# Side-chain substitutions in a minibinder against an Orange domain-containing protein

The target is an Orange domain-containing protein, possibly represented here by a single domain. Its site consists of helices and adjoining loops rich in leucine, methionine and glycine.

Target sequence: MNELVSRIAEKVGIEPEVAEKAVGMMLGFLQREAADGPVAKMIEAIPGAMDLVARYNGEGEGKGLLGGLMSAIGGGGIMGLGQQLMAQGLGMGEITTLAKETIVVAREYAGDEAVDEVVASVPGLSQFV

Starting minibinder, 63 residues: SREFARAALLEGLEKNPPRVHEDFLDFFLRQSEGKLKNNPELLEAIRSVVEELKAEVRRRAAQ

The predicted pose of the binder on its target:
Amino acid sequence: MNELVSRIAEKVGIEPEVAEKAVGMMLGFLQREAADGPVAKMIEAIPGAMDLVARYNGEGEGKGLLGGLMSAIGGGGIMGLGQQLMAQGLGMGEITTLAKETIVVAREYAGDEAVDEVVASVPGLSQFV
Amino acid sequence: SREFARAALLEGLEKNPPRVHEDFLDFFLRQSEGKLKNNPELLEAIRSVVEELKAEVRRRAAQ
């Protein structure tokens, strides 16, 4: 089992399969929101992270009435990510813990400068650090 | 409109498991409050709908 997934599952208190999907969705979101540069470097530095992104990338955008309302609000992708994670059964406390631990692991592998650049380039990500 | 917001948020509840329904509604309102500085009518509609649906979620949980 991937170290990142293992740490997330244990820290959050969720099944490894749930942690794996949530992490893949979150990292895929970051890659889509901040194309090129810091996010790609961060993901490449974390063992197994690219595989998670590839496996769970392609999560549906906000479609239907909910997607329309999110668009009308002007909600960024972070709003959609939050909804996607809640659809997996994660409450806000679990999502916050997942994001914070992912950042901890990312700092260990990619370094503080790279992670600080990622946080600066993704609108709303600072809510979780 | 309030009717559009209500239909959209009901769809959101259907897409989320019951254990996170209140978190979903609270999250949606908080994001809306941050984004709708220039549209207080839509914000109030969303706030009103969120309050209504939270009461319904609590009612279902009490059964």

Structures and outcomes are computed rather than measured, with each effect resting on a structure prediction model's interface score. Every candidate makes substitutions in the best binder so far, called the baseline, and is compared with it.

## The first helix and the following loop

Candidate 1 carries N16L, and predicted binding is stronger. In the binder's loop, Asn16 touches target Met86 and hydrogen-bonds to the backbone of Ala87. Leucine gives up that bond and lies against both residues, suggesting that nonpolar contact is worth more here. N16L enters the baseline.

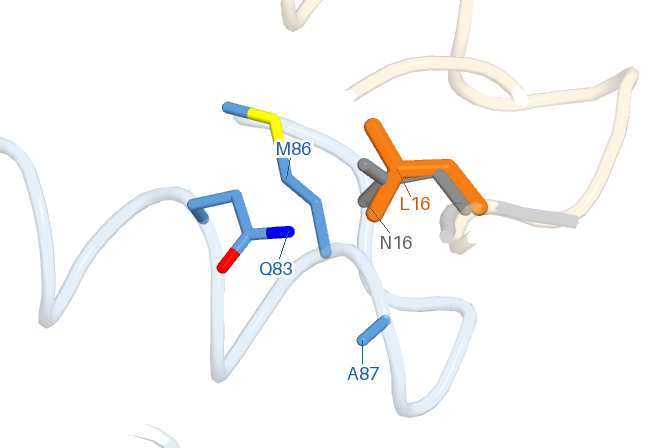
N16L beside target Gln83, Met86 and Ala87, with the old side chain gray, the new one orange and target residues blue. In every panel, a dashed line is a polar contact in that particular model; some don't hold up in repeat predictions, and the text doesn't count them.

With A5Y, candidate 2 is a poorer predicted binder. Ala5 in the binder's first helix only grazes target Leu69, whereas tyrosine rests against it. Binder Phe4 loses target Gly68, however, so the added bulk may disturb the seating of the helix.

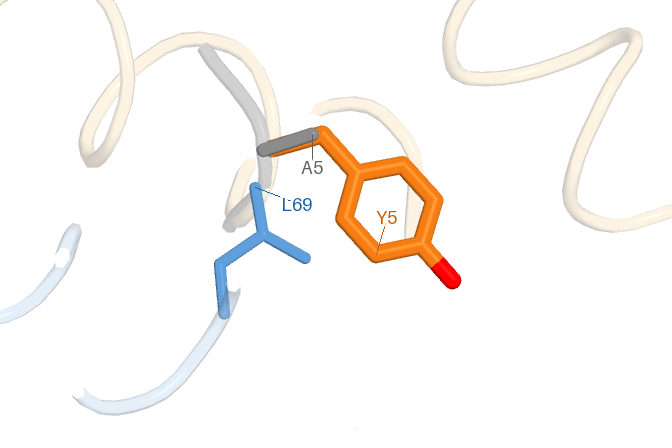
A5Y beside target Leu69.

Candidate 3 combines L16N with R19G, and computed binding goes down. The first substitution undoes the earlier gain. The second removes binder Arg19's salt bridge to target Glu94 and its hydrogen bond to the Gly89 backbone. Both plausibly contribute.

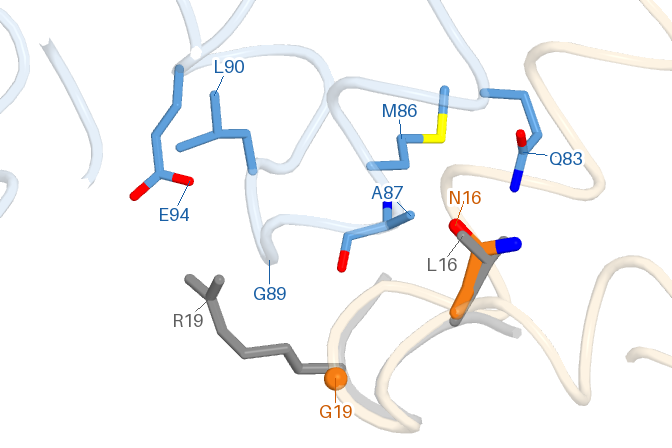
L16N and R19G with target Met86, Ala87, Gly89 and Glu94.

## The second helix

Candidate 4 introduces D23A and has lower predicted affinity. Binder Asp23 contacts target Met86 and Met92 and hydrogen-bonds to the Met92 backbone. An alanine side chain cannot make that bond, a likely cost, although the new complex is too uncertain to inspect.

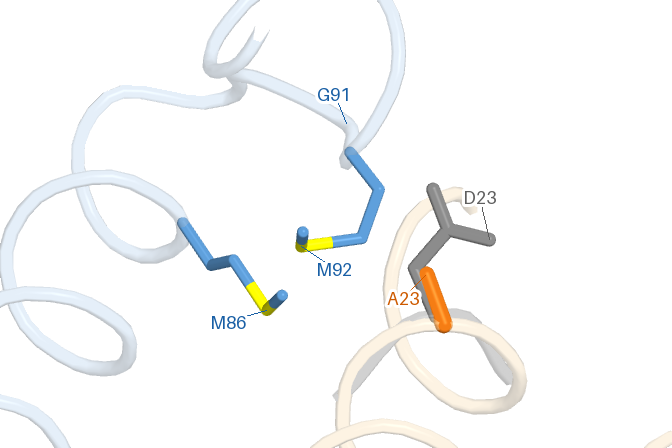
D23A with target Met86, Gly91 and Met92.

G34Y, in candidate 5, leaves predicted binding about the same. Neither glycine nor tyrosine makes a consistent contact with the target, and the baseline keeps Gly34.

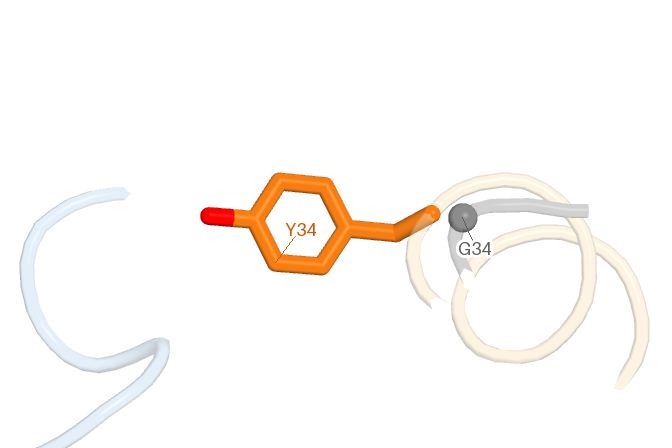
G34Y, with no target residue near enough to draw.

Candidate 6, F27I, is far inferior by the score. Binder Phe27 lies across target Met79, Gly82, Met86 and Met92, where flexible methionines and a small glycine suit a flat ring. The shorter, branched isoleucine probably cannot cover this surface, but the variant has no reliable placement.

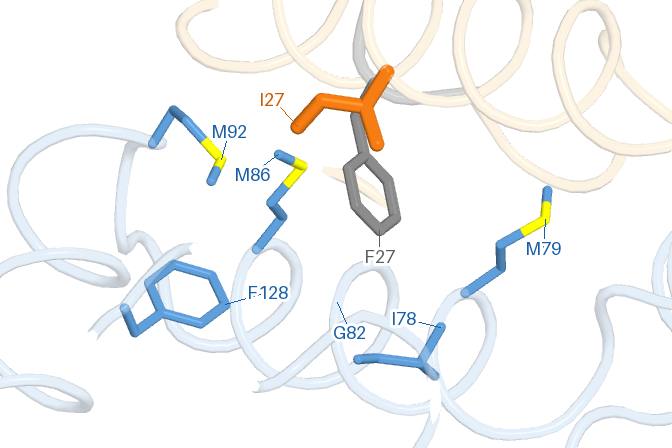
F27I among target Met79, Gly82, Met86 and Met92.

## The end of the first helix and the loop

For candidate 7, E11N, predicted affinity is essentially unchanged. Binder Glu11 touches target Gly64 and Leu65 and hydrogen-bonds to the backbones of Leu65 and Leu66. Asparagine retains the Leu65 contact and the Leu66 bond, which may suffice. Glu11 stays in the baseline.

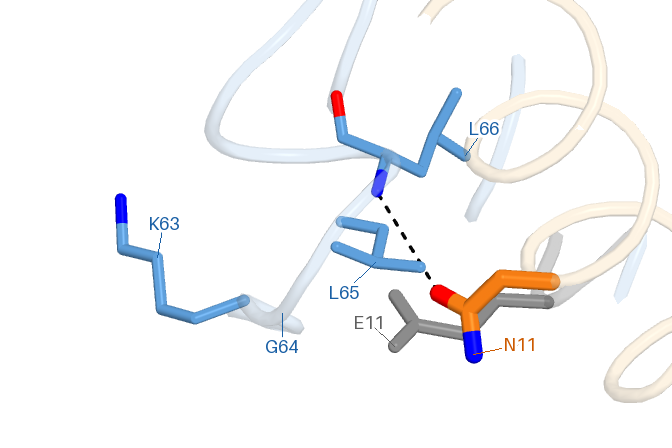
E11N beside target Gly64, Leu65 and Leu66.

Candidate 8 pairs K15Q with L16V, and computed binding goes up. Binder Lys15 only brushes the target, whereas Gln15 hydrogen-bonds to target Gln83. Valine preserves leucine's contacts with target Met86 and Ala87. The new bond is a possible explanation, but the substitutions are not tested separately. Both join the baseline.

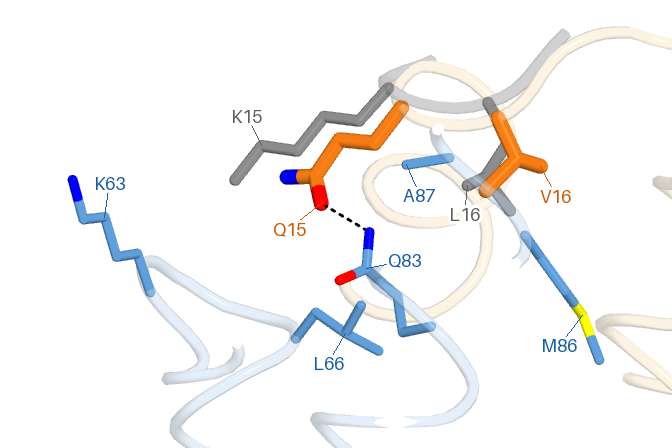
K15Q and L16V with target Gln83, Met86 and Ala87.

V16N and D23A make candidate 9 a much poorer predicted binder. They remove a nonpolar side chain beside target Met86 and the carboxylate that bonds to the target's Met92 backbone. Asn16 and Ala23 each fare poorly in earlier comparisons, so their costs may add, though no dependable structure shows how.

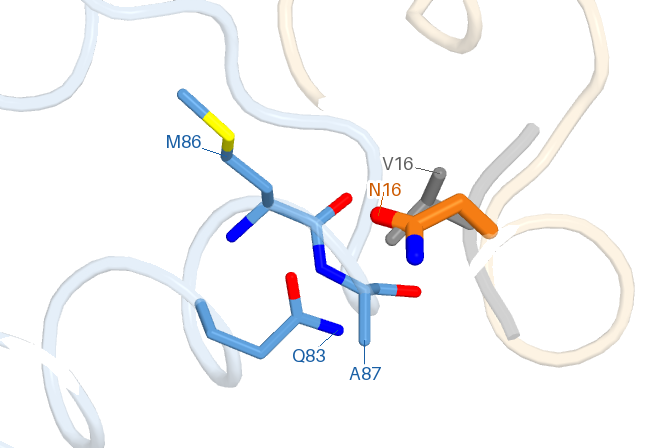
V16N near target Gln83, Met86 and Ala87.

## The aromatic core and its rim

In candidate 10, E11K and F28Y give much weaker predicted binding. Binder Lys11 loses glutamate's bonds to the backbones of target Leu65 and Leu66. Binder Tyr28 keeps phenylalanine's contacts with target Met70, Ile73 and Met79 but loses Leu66 and Leu69. Lysine's inability to accept hydrogen bonds, a hydroxyl in a nonpolar patch, or both could be responsible.

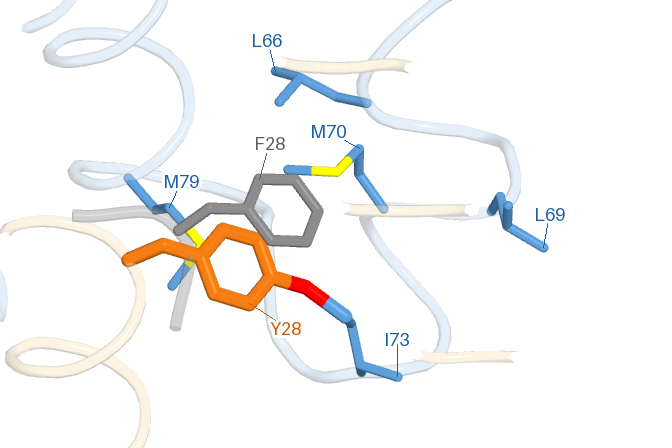
F28Y among target Leu66, Leu69, Met70, Ile73 and Met79.

Candidate 11, with F28Q and I46L, is inferior by the score. Binder Gln28 hydrogen-bonds to the backbone of target Met79 but abandons the rest of phenylalanine's patch. In the binder's third helix, Leu46 scarcely reaches target Ile73, against which isoleucine rests. Lost nonpolar packing probably outweighs the gains, which include neighbouring contacts with target Ile78.

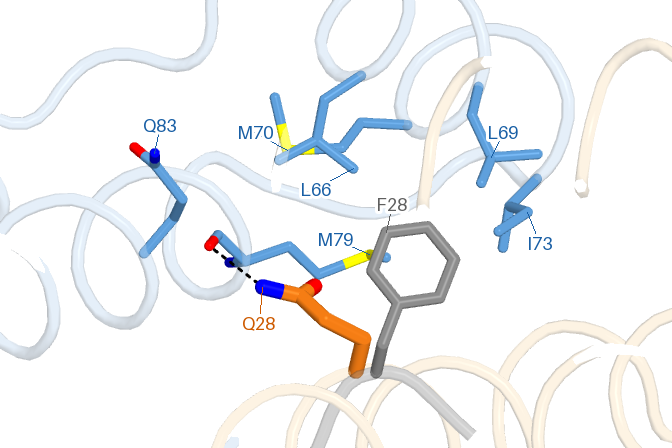
F28Q with target Leu66, Leu69, Ile73 and Met79.

Candidate 12 carries F27L and S32Q, and predicted affinity is far lower. Binder Leu27 retains target Met79, Gly82 and Met86 but loses Met92. Binder Gln32 adds a hydrogen bond to the backbone of target Ile73, which serine only skims. Together with F27I, this suggests a need for the ring, although S32Q may share the cost.

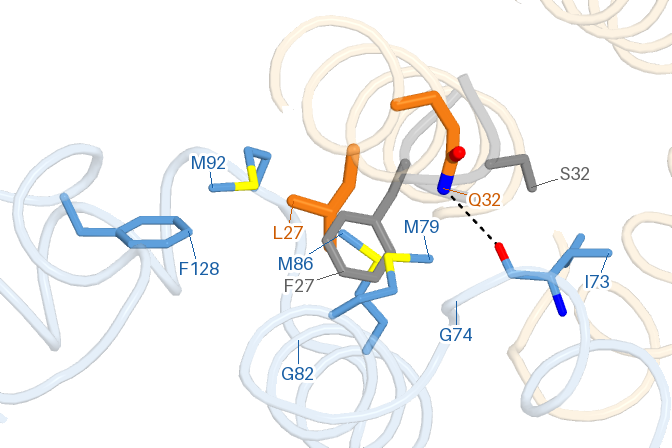
F27L and S32Q with target Ile73, Met79, Met86 and Met92.

Candidate 13 places G34Y on the current baseline and is about level by the score. Tyrosine now touches target Gln127, where glycine has no stable contact, but this apparently adds little. The substitution is not retained.

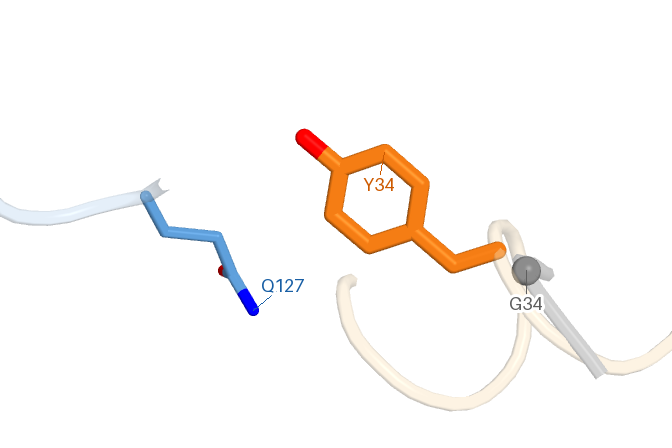
G34Y beside target Gln127.

## The loop and its flanking helices

With V16N and R19G in candidate 14, computed binding goes down sharply. Binder Asn16 trades packing against target Ala87 for a backbone hydrogen bond, while Gly19 loses arginine's links to target Gly89 and Glu94. Glycine may also loosen the loop. As in candidate 3, the effects are not separated.

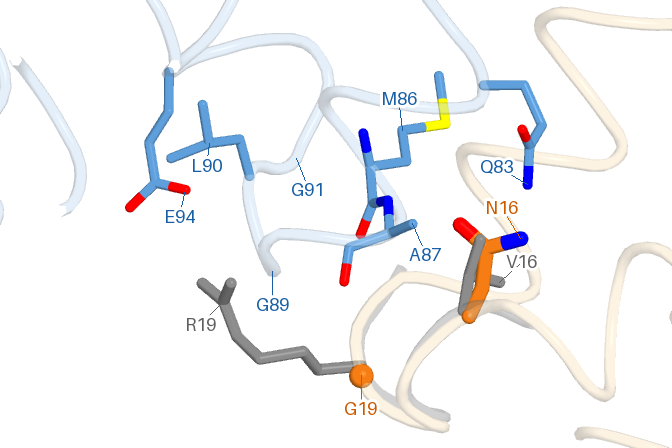
V16N and R19G with target Met86, Ala87, Gly89 and Glu94.

Candidate 15 combines Q15L and F28W, and predicted binding is weaker. Binder Leu15 cannot keep the hydrogen bond to target Gln83. Tryptophan touches the same residues as phenylalanine, but binder Lys35 loses target Ile73, Gly74 and Gly75. Either the missing bond or displacement by the larger ring could explain the result.

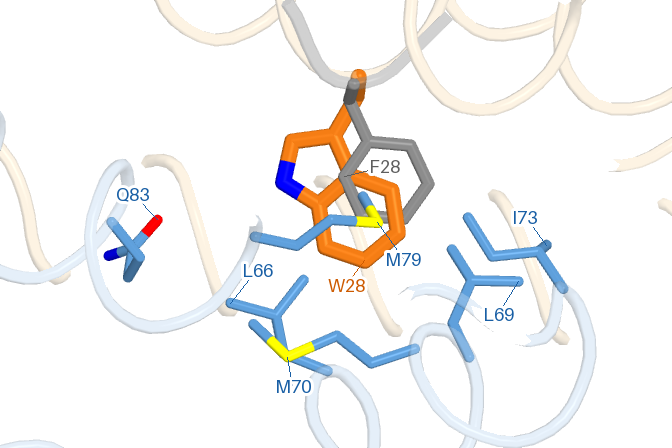
F28W among target Leu66, Leu69, Met70, Ile73 and Met79.

V16L and V20N give candidate 16 lower predicted affinity. Binder Leu16 adds contact with target Gln83, and Asn20 keeps valine's contact with target Met86 while bonding to the Met86 and Leu90 backbones. However, binder Arg19 loses its salt bridge and Asp23 its backbone bond. The new polar contacts may come at the expense of more useful ones.

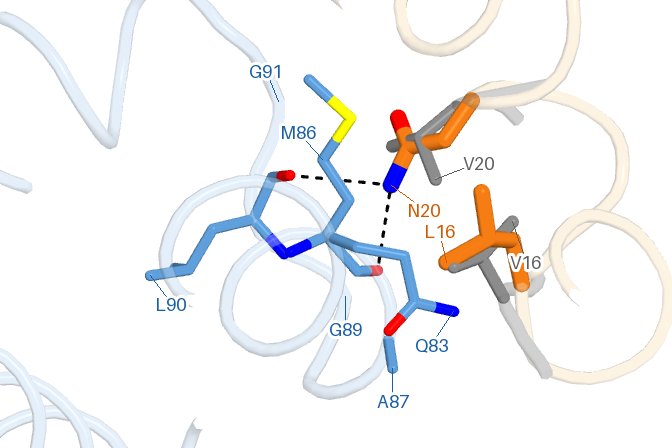
V16L and V20N with target Gln83, Met86, Ala87 and Leu90.

Candidate 17, D23M, is a far poorer predicted binder. Methionine touches target Gly91 in place of Met86 and Met92, and the backbone hydrogen bond disappears, as does binder Arg19's salt bridge. Since alanine also fares poorly, this position appears to need a hydrogen-bond acceptor more than nonpolar bulk.

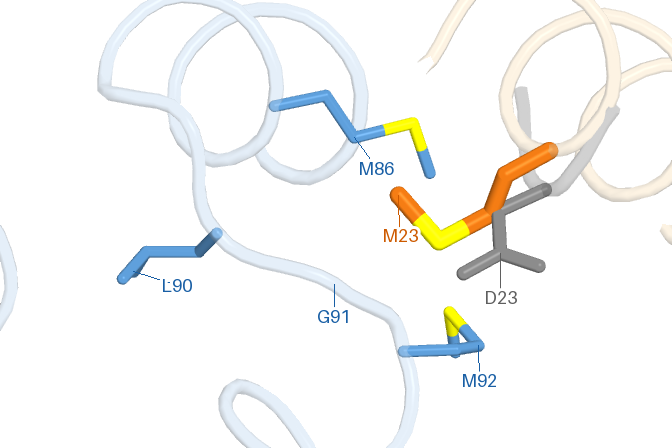
D23M beside target Met86, Gly91 and Met92.

Candidate 18 introduces F4E and V20D, with much weaker predicted binding. In the baseline, binder Phe4 covers target Leu65, Gly68 and Leu69, and binder Val20 meets target Met86. Burying carboxylates on these nonpolar surfaces is probably costly, but the variant cannot be positioned with confidence, and neither substitution is isolated.

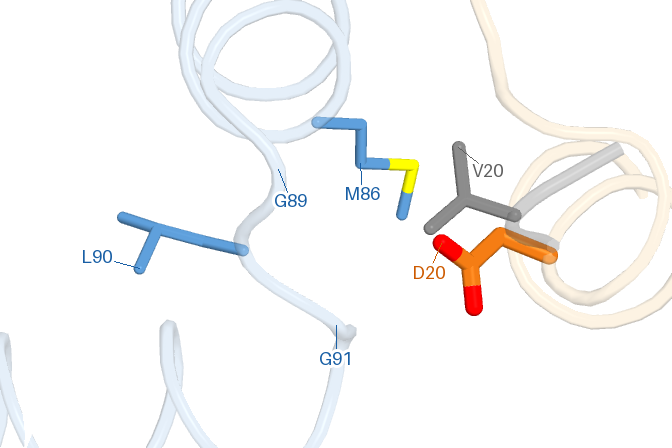
V20D near target Met86, Gly89, Leu90 and Gly91.

## The end of the second helix

Candidate 19 pairs G34Y with K35F and is far superior by the score. Binder Phe35 keeps lysine's contacts with target Ile73, Gly74 and Gly75 and extends to Ile78 and Pro123. Binder Tyr34 reaches target Gly124 and Gln127, and binder Phe27 gains target Phe128. Because G34Y alone changes little on this baseline, the gain appears to require Phe35, whose ring widens the nonpolar interface, perhaps with help from Tyr34. Both are retained.

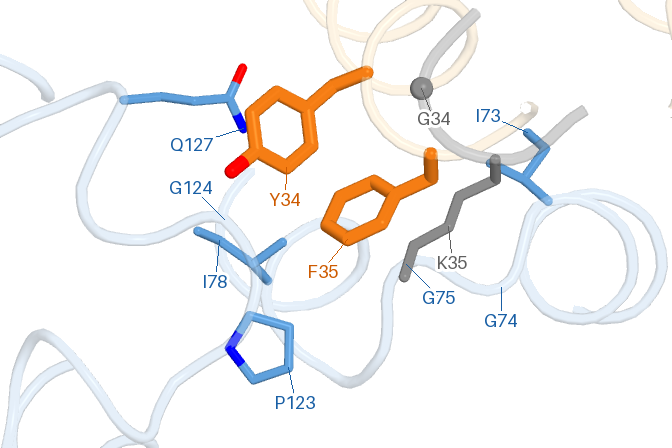
G34Y and K35F with target Ile73, Ile78, Pro123, Gly124 and Gln127.

## The whole interface

Candidate 19 is the best design overall. It carries K15Q, N16V, G34Y and K35F relative to the starting minibinder, and its predicted binding is much stronger.

Final sequence: SREFARAALLEGLEQVPPRVHEDFLDFFLRQSEYFLKNNPELLEAIRSVVEELKAEVRRRAAQ

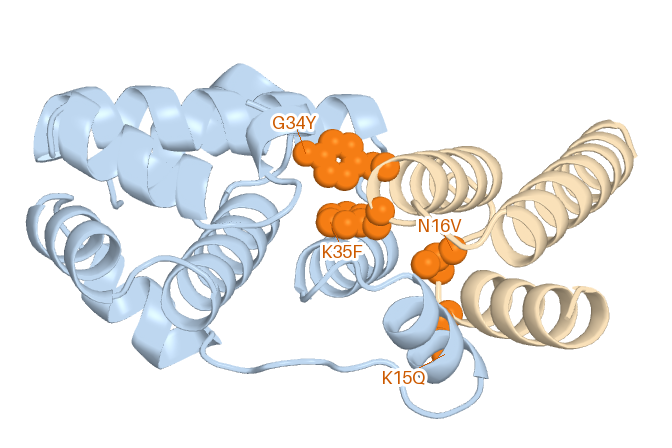
The final complex, with the target pale blue, the binder pale orange and side chains that differ from the start as orange spheres.

The predictions favor an aromatic binder face against the target's methionine- and leucine-rich surface. Binder Phe24, Phe27 and Phe28 form its core, flanked by Phe4 and Phe35, although Phe24 is never varied. Around this face, they favor a nonpolar valine or leucine at binder position 16, valine at 20, and Asp23 bonded to the target's Met92 backbone. Support for binder Gln15 and Arg19 as hydrogen-bonding partners comes only from paired substitutions, while position 11 accommodates glutamate or asparagine.

Single substitutions argue against tyrosine at binder position 5, asparagine at 16, nonpolar residues at 23 and isoleucine at 27. With less certainty, the pairs argue against acidic residues at 4 and 20, lysine at 11, glycine at 19, asparagine at 20, leucine at 27, and larger or more polar replacements for Phe28.